# A nanobody against bacterial 3-oxoacyl-ACP reductase

A phenylalanine on a helix of bacterial 3-oxoacyl-ACP reductase marks this site, with two prolines beside it, glutamates to one side and arginines to the other. Every structure and outcome described here is computed, and none has been confirmed by experiment.

Target sequence: MSTGPLLQDQTAVVTGGSRGIGRSIVLTLASQGAKVTFLYCSNQVAADHTLKEAADLGLNVEAKQVDVRDAAACEEAVEEIAEQNDKIDILVNSAGIIRDNILGLLSKEDVEEVLTTNVIGVFNILRPVIPFMVSRRKGKIINISSVAGEKGGRGQTNYAASKGAINALTKALAVELAPRNIRVNCVAPGVIETEMSETIRQQAGDVVQSRILLGRFGQPEDVANAVLFFASGLSDYITGQVLHVDGGFKMS

Starting nanobody: QVQLQESGGGLVQAGGSLRLSCAASGRNIVRYTLGWYRQAPGKERELVATINAYLDIKYADSVRGRFTIARDNAKNTVYLQMNSLNPEDTAVYYCNALLRTAADGEEYNYWGQGTQVTVSS

Computed backbone of the complex, before any changes:
């Protein structure tokens, strides 16, 4: 085991890196020596803030504006990153959206947007990245799902379906890529203090928190640390796993 | 646009060896299925070998065990090592790069100009 940074000389791509969990992943991986390129869709201000924070810490971080729903843009971005960095060692699929409602009140668009971003968007990034990892027989793929993907609650049918799909995708892809020396794992967060969870924390925070064995909401860094473990050589014998980072959250 | 340029052809005695190279330019070939095809005088172009992005390889029965295809993605190049050559291997050898998985749904299929291989008895 090296006594230096865990990801020295590694290159990483992180989708959804401008804020929340994705930002924390970007900063955590870069703090361990990785060269990180993060993708963001439209929030330039949030992306610039992440870049500034990384620069203030002396971290090697770049950003590219890419909507993961746009398959051609994803292909172009991945090719550019691979050319600029000579390789892609780590991919973190953290981009996602929530459009909660009880199923009878979900619009067609609420369902389509969630599935397109959270599921199709992951395929759009995976398809062009995987050949770069296969050709080098080296790669770590970490998908961000959610505890909702296994035990979703009221109002989460579309989101739970999307995150359940990511859990299944992770396991199938791990089987496919193991002969190519590539690990594929998933981190399934519980309730983490982010902008995405603000409404539920404000409206039902005491009830939700009482269901957490550790007695507190998680922080983005709790998730980022699990991602770091899966991105590093510490997890070389682990593939196809879904790790819940949820403080022991009880869904039923 | 991908441009393909073959090299390494020439005249060789039966039993000899040659190594063909095909350098790609314009775009990287990492996602492409790469291949070598050949055309002898008066015959149709036939498959010799392919190697896809996952490094799965196919060979024509007539060359299996004698020829080896390899790709070097860092050099944007595909190779064909030809051993134990016989006069029936005489042909123009063509490099091919094929992408059927592009997001726009289009098939991209590129060919080189070819390099002559002549095996004397």
């Amino acid at each position: 085991m090296s006594t230096g940074p865990l990801l020295q000389d590694q290159t990483a791509v992180v989708t959804g890196g401008s804020r929340g969990i994705g930002r924390s992943i970007v900063l955590t991986l870069a703090s361990q020596g990785a060269k990180v390129t993060f993708l963001y869709c439209s929030n330039q201000v949030a992306a610039d803030h992440t870049l500034k924070e990384a620069a203030d810490l002396g971290l090697n971080v770049e950003a590219k504006q890419v909507d993961v729903r746009d398959a051609a843009a994803c292909e172009e971005a991945v090719e550019e990153i691979a050319e600029q960095n000579d390789k892609i060692d780590i991919l973190v699929n953290s981009a996602g959206i929530i459009r909660d409602n009880i199923l009878g009140l979900l619009s067609k668009e609420d369902v389509e947007e969630v599935l397109t971003t959270n599921v199709i968007g992951v395929f759009n990034i995976l398809r062009p990245v995987i050949p770069f990892m296969v050709s080098r027989r080296k790669g770590k793929i970490i998908n961000i799902s959610s505890v909702a993907g296994e035990k979703g609650g009221r109002g989460q049918t579309n989101y739970a379906a999307s995150k359940g799909a990511i859990n299944a995708l992770t396991k199938a892809l791990a089987v496919e890529l193991a002969p190519r020396n590539i690990r594929v794992n998933c981190v399934a967060p519980g309730v983490i203090e982010t902008e995405m969870s603000e409404t539920i924390r404000q409206q039902a925070g005491d009830v939700v928190q009482s269901r957490i064995l550790l007695g507190r909401f998680g922080q983005p860094e709790d998730v980022a640390n699990a991602v770091l473990f899966f991105a590093s050589g510490l997890s070389d014998y682990i593939t196809g796993q879904v790790l819940h980072v949820d403080g022991g959250f009880k869904m039923s | 646009q991908v441009q393909l340029q073959e090299s390494g052809g020439g005249l060789v005695q039966a039993g000899g060896s040659l190594r063909l190279s095909c350098a790609a330019s314009g775009r990287n070939i990492v996602r492409y299925t790469l291949g070598w095809y050949r055309q002898a005088p008066g015959k149709e172009r036939e498959l010799v070998a392919t190697i896809n992005a996952y490094l799965d390889i196919k060979y024509a029965d007539s060359v299996r065990g004698r020829f080896t295809i390899a790709r070097d993605n860092a050099k944007n190049t595909v190779y064909l090592q030809m051993n134990s050559l016989n006069p029936e291997d005489t042909a123009v050898y063509y490099c091919n790069a094929l992408l059927r998985t592009a997001a726009d749904g289009e098939e991209y299929n590129y060919w080189g100009q070819g390099t002559q291989v002549t095996v004397s008895s």

Numbering runs sequentially along each chain, without an antibody scheme. Each variant mutates the nanobody and is compared with the parent sequence, the best design up to that point.

## The edge of CDR2

What does D56Y do to CDR2, where D56 forms a salt bridge with target R180? The variant is predicted to bind better and becomes the parent sequence. Y56 only grazes target E176 and R180, but neighboring L55 now rests against target V134 and R180, while N28 eases away from target F132. The gain may come from the loop settling differently.

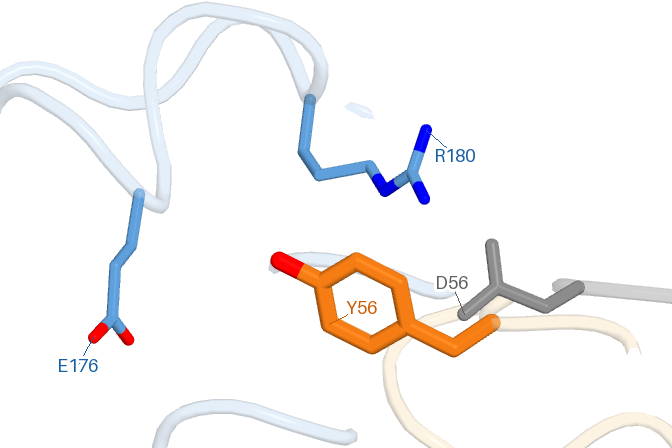
D56Y near target E176 and R180, with the old side chain gray, the new one orange and target residues blue. These views use one predicted model apiece and draw its polar contacts as dashes; a bond that most other predictions lack is treated as absent in the text.

## CDR1 and the glutamates beside F132

How do R31L, A53P and L55E fare together? In CDR1, R31 pairs with target E75 and E79 and lies against P131 and F132; in CDR2, A53 touches target P131, and L55 meets V134 and R180. The variant ranks worse. L31 packs against target E79, P128, P131 and F132, P53 stays on P131, and E55 keeps only V134. Nanobody A102 also loses its backbone hydrogen bond to target E75, so unpartnered glutamates may be the cost.

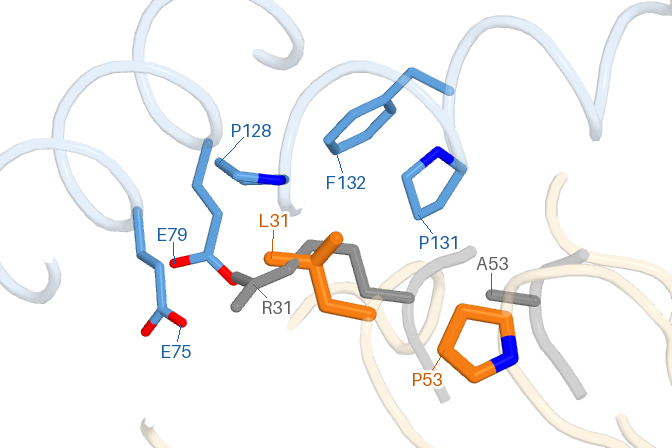
R31L and A53P with target E75, E79, P128, P131 and F132.

What if R31M alone replaces the arginine that bridges target E75 and E79? The modelled interface deteriorates sharply, and no reliable pose emerges. Methionine is long and flexible like arginine but uncharged, which suggests that this parent sequence depends on those salt bridges.

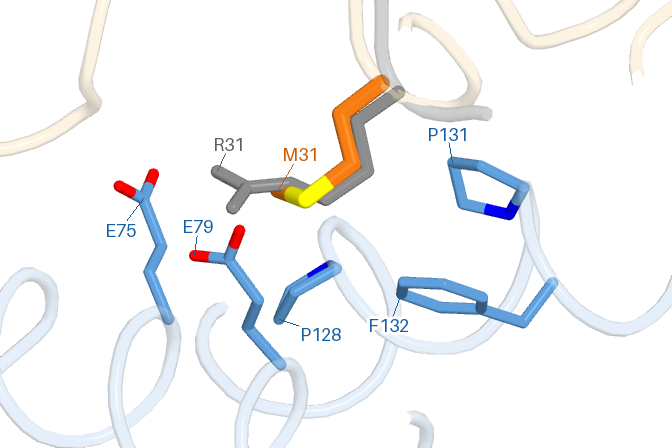
R31M with target E75, E79, P131 and F132.

How does R31L, also alone, compare at that spot between the target's glutamates and F132? It too is predicted to bind far worse, with no dependable placement. A hydrophobic side chain apparently cannot make up for the lost charge pairing unaided.

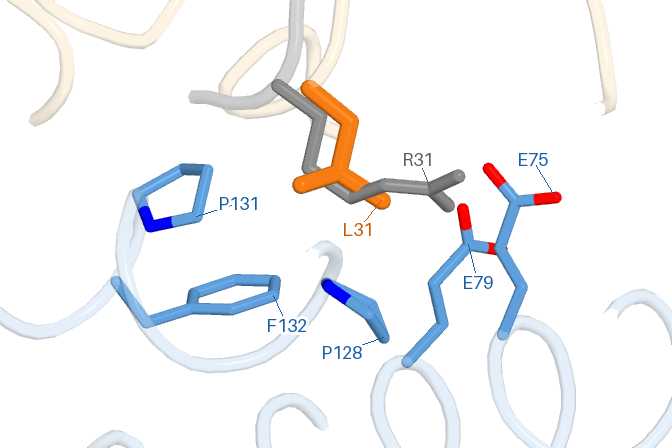
R31L with target E75, E79, P128 and F132.

And R31L alongside N28S and L55E? Besides R31's salt bridges, these alter N28's light contact with target E79 and F132 and L55's packing against V134 and R180. The calculation strongly disfavors the variant and cannot place it confidently. Since R31L alone does the same, little can be inferred about its companions.

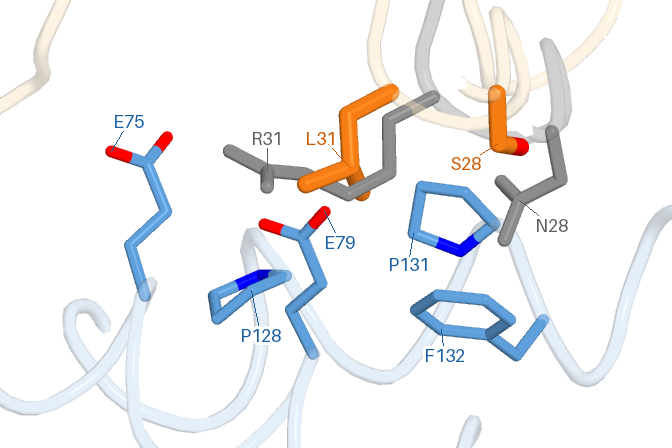
R31L and N28S with target E75, E79, P131 and F132.

What follows from V30Q, R31K and Y56R? V30 sits on target P131 and F132, R31 engages E75 and E79, and Y56 brushes E176 and R180. This variant underperforms badly in silico, leaving the pose uncertain. Lysine preserves the charge, but may not reproduce arginine's geometry. Alternatively, glutamine may suit the nonpolar patch poorly, or R56 may repel target R180.

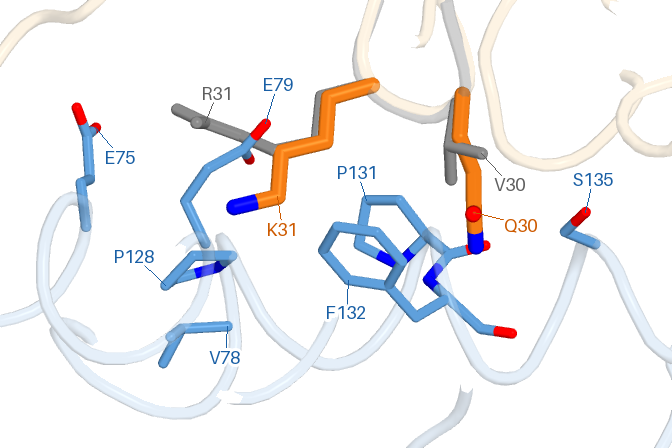
R31K and V30Q laid onto the parent sequence's pose, with target E75, E79, P131 and F132.

What is the effect of V30Y, A53W and T101R? V30 and A53 both contact target P131, V30 also meets F132, and T101 in CDR3 skims E75. The variant ranks far worse and has no trustworthy pose. Large rings may crowd the surface around P131, although no mutation is tested separately.

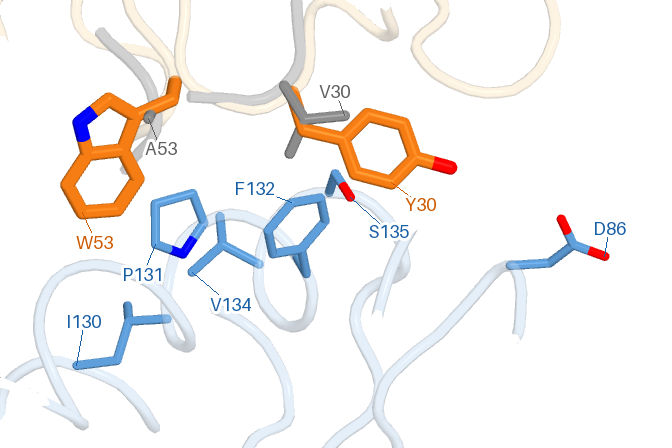
V30Y and A53W with target P131, F132 and V134.

How do N28R, R31L and L99H combine? N28 barely reaches target E79 and F132, R31 holds E75 and E79, and L99 in CDR3 has no steady contact. The modelled interface improves, and all three mutations are carried forward. R28 hydrogen-bonds to the backbone of target A82, L31 packs against E75, E79, P128, P131 and F132, and H99 hydrogen-bonds to E75. Framework N73 loses its hydrogen bond to target S135. Histidine plausibly takes over part of R31's polar role, letting leucine cover the nonpolar patch.

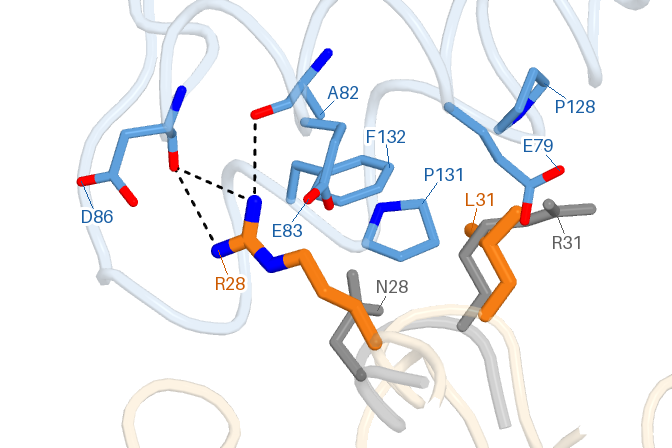
R31L and N28R with target E79, A82, P131 and F132.

What happens when R28N reverts the residue bonded to the backbone of target A82? The ranking is essentially unchanged, and the parent sequence keeps R28. N28 only brushes target E83 and F132, so the hydrogen bond seems dispensable. This variant differs from the lone R31L variant only by L99H, which points to histidine as what makes L31 workable here.

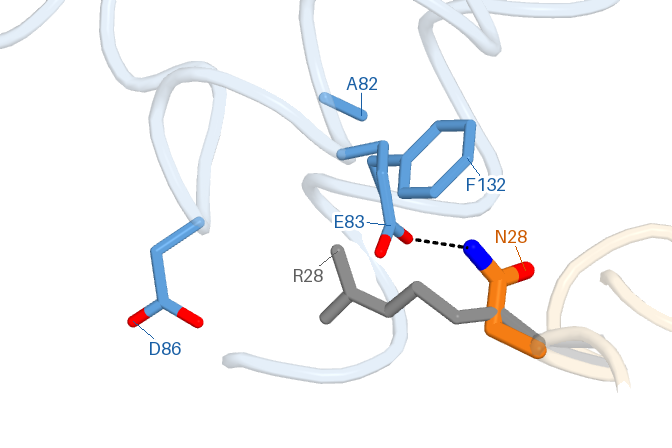
R28N with target A82, E83 and F132.

## CDR2 and the arginine side of the site

What do Y54W, Y56W and A102Y bring? Y54 packs against target I130 and P131, hydrogen-bonds to the R127 backbone, and binds R180 through its own backbone. Y56 grazes target R180, while A102 touches A71 and makes a backbone hydrogen bond to E75. The variant is disfavored by the calculation. W54 keeps target I130 and R180 and reaches L177, but gives up P131 and R127. W56 stays peripheral, and Y102 lies against target A71, N124 and R127 without the E75 bond. The lost hydrogen bonds may outweigh the added packing.

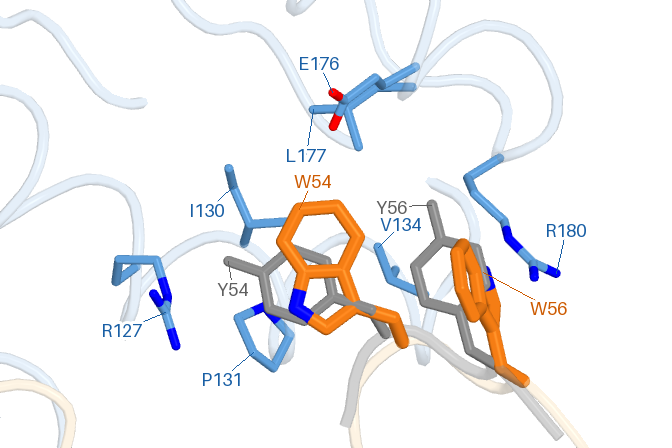
Y54W and Y56W with target R127, I130, P131, L177 and R180.

How does the parent sequence respond to A53P, L55E and D104P? A53 rests on target P131, L55 on V134 and R180, and D104 in CDR3 has no lasting contact. The variant outperforms it in silico and takes its place. P53 keeps target P131, E55 keeps V134 and adds a salt bridge to R137, and P104 remains out of contact. The new charge pair and stiffer loops could both contribute. A53P and L55E appeared earlier in a lower-ranked variant without that bridge, so context seems to matter.

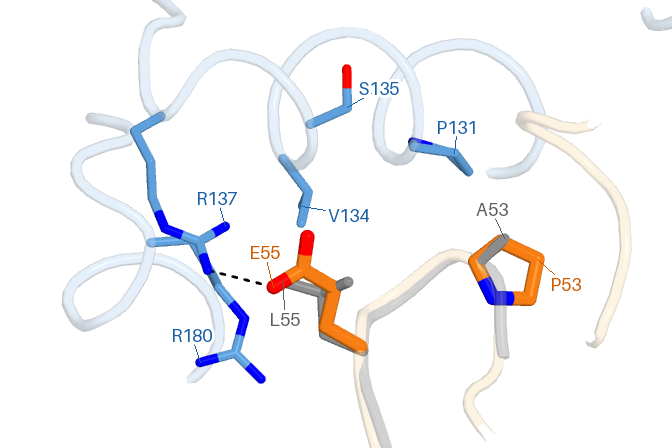
L55E and A53P with target P131, V134, R137 and R180.

What about R28Y, E55G and T101S? R28 bonds to the backbone of target A82, E55 engages V134 and R137, and T101 just reaches E75. Predicted binding is far worse, with no reliable pose. Glycine is a reasonable suspect, since it removes both packing and charge and loosens the loop, but the other mutations may share the blame.

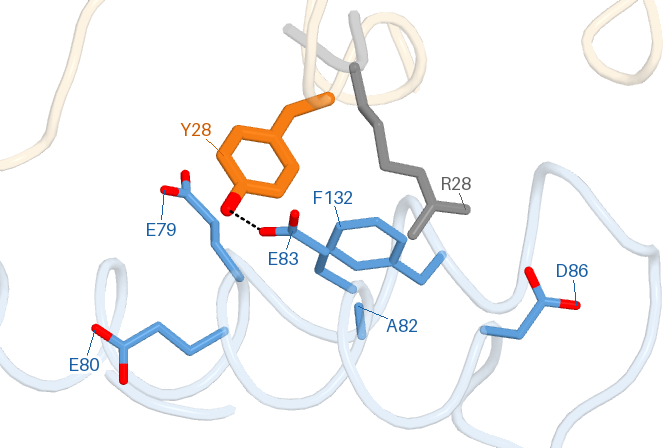
R28Y with target A82, E83, D86 and F132.

What comes of rewriting CDR2 with P53W, Y54R and E55L? P53 touches target P131, Y54 spans R127, I130, P131 and R180, and E55 meets V134 and R137. The variant ranks far lower and cannot be positioned with confidence. Adding a positive charge and removing a negative one probably suits this arginine-rich surface poorly, and tryptophan may be too bulky.

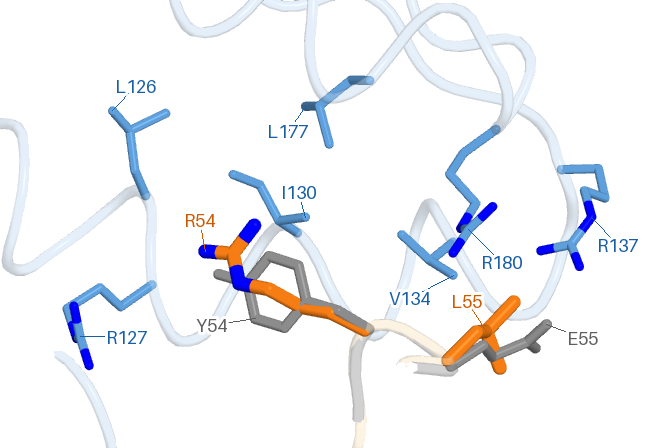
Y54R and E55L laid onto the parent sequence's pose, with target R127, I130, V134, R137 and R180.

## Across the three loops

What do I29V, I57P and A103K change? I29 in CDR1 and I57 in CDR2 make no steady target contact, and A103 in CDR3 grazes target A72. The variant is favored by the calculation and becomes the parent sequence. V29 and P57 still make no contact, and K103 is just as marginal, so their contacts do not explain the gain.

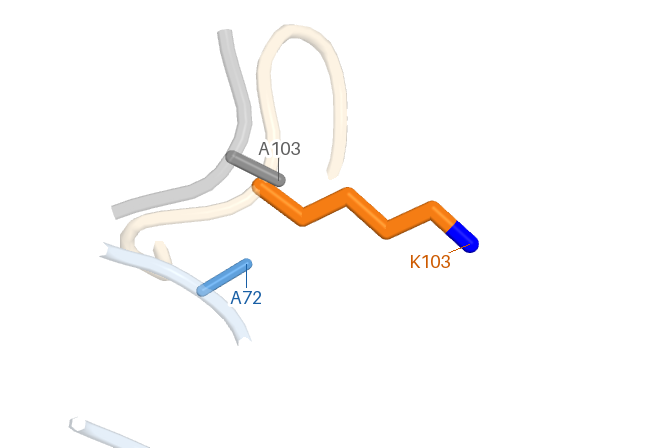
A103K beside target A72.

How do R28K, P53F and Y56E perform? R28 bonds to the backbone of target A82, P53 sits on P131, and Y56 lightly touches E176 and R180. The modelled interface deteriorates markedly. K28 shifts to target E83 and D86, F53 stays on P131, and E56 makes no stable contact. The unmutated Y54 trades target R127, I130 and P131 for E176 and L177, perhaps displaced by the bulky ring next door.

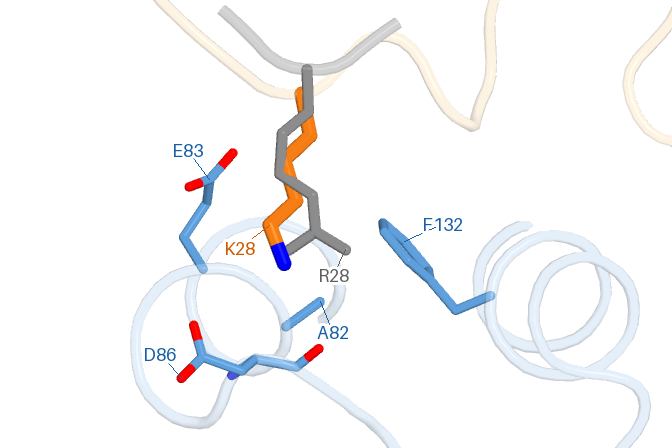
R28K with target A82, E83, D86 and F132.

What results from L31I, Y54I and E55W? L31 covers target E75, E79, P128, P131 and F132, and Y54 contacts R127, I130, P131 and R180. E55 lies on target V134 and by now bridges both R137 and R180. The variant is predicted to bind much worse. I31 retains only target E79 and F132, I54 only the backbone bond to R180, and W55 packs against V134 and S135 with no salt bridges. Thinner packing and lost charge pairs probably add up.

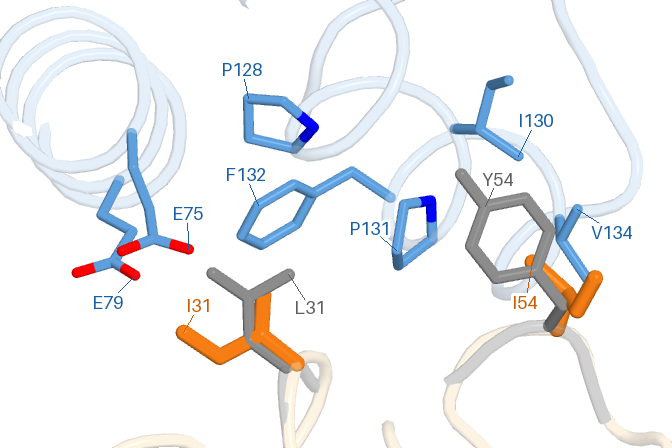
L31I and Y54I with target E79, P128, I130, P131 and F132.

How do T101R, A102G and K103R affect CDR3? T101 skims target E75, A102 packs against A71 and E75 with a backbone bond to the latter, and K103 grazes A72. The variant ranks about level, so the parent sequence stays. R101 forms salt bridges with target E75 and E79, and R103 with D70 and E76, while G102 loses contact. The new pairs may merely offset the loss at A102, and exposed salt bridges often add little because water competes for them.

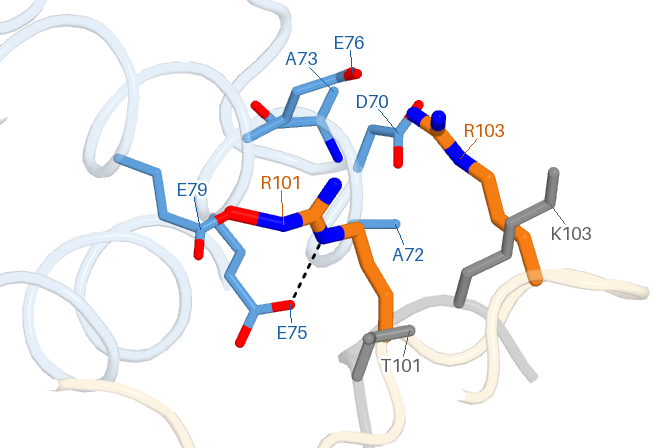
T101R and K103R with target D70, A72, E75, E76 and E79.

## The whole interface

The best design carries N28R, I29V, R31L, A53P, L55E, D56Y, I57P, L99H, A103K and D104P. It is predicted to bind far better than the starting nanobody, with a confidently modelled interface.

Its sequence is: QVQLQESGGGLVQAGGSLRLSCAASGRRVVLYTLGWYRQAPGKERELVATINPYEYPKYADSVRGRFTIARDNAKNTVYLQMNSLNPEDTAVYYCNALHRTAKPGEEYNYWGQGTQVTVSS

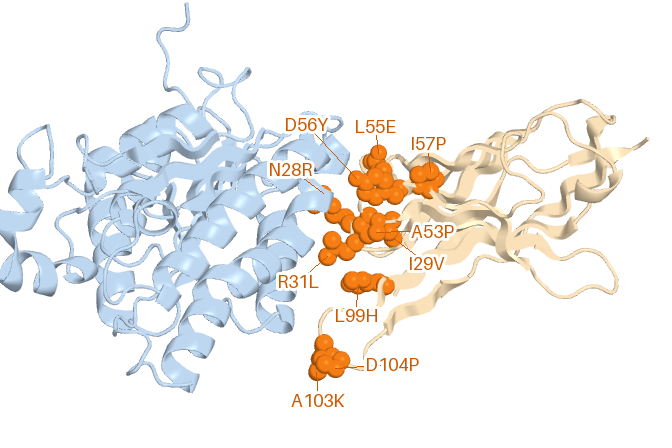
The final complex, with the target pale blue, the nanobody pale orange and side chains that differ from the start as orange spheres.

The predictions favor compact nonpolar side chains over target P128, P131 and F132, supplied by nanobody V30, L31 and P53. Target E75 and E79 appear to want polar partners: R27 pairs with E79, and the A102 backbone bonds to E75. At nanobody position 31, arginine suits the early designs, and leucine is favored only when H99 is present, although the histidine's bond to E75 is not among the final model's steady contacts.

In CDR2, the favored arrangement has tyrosine at 54, packing against target I130 and P131 and bonding to the R127 backbone, and glutamate at 55, facing R137 and R180. Position 28 accepts arginine or asparagine, and extra CDR3 arginines bring no net predicted gain in the combination tried. The calculations argue against removing R31's charge without compensation and, on the evidence of combined mutations, against large rings at 30 or 53, replacing Y54, or giving up E55's salt bridges.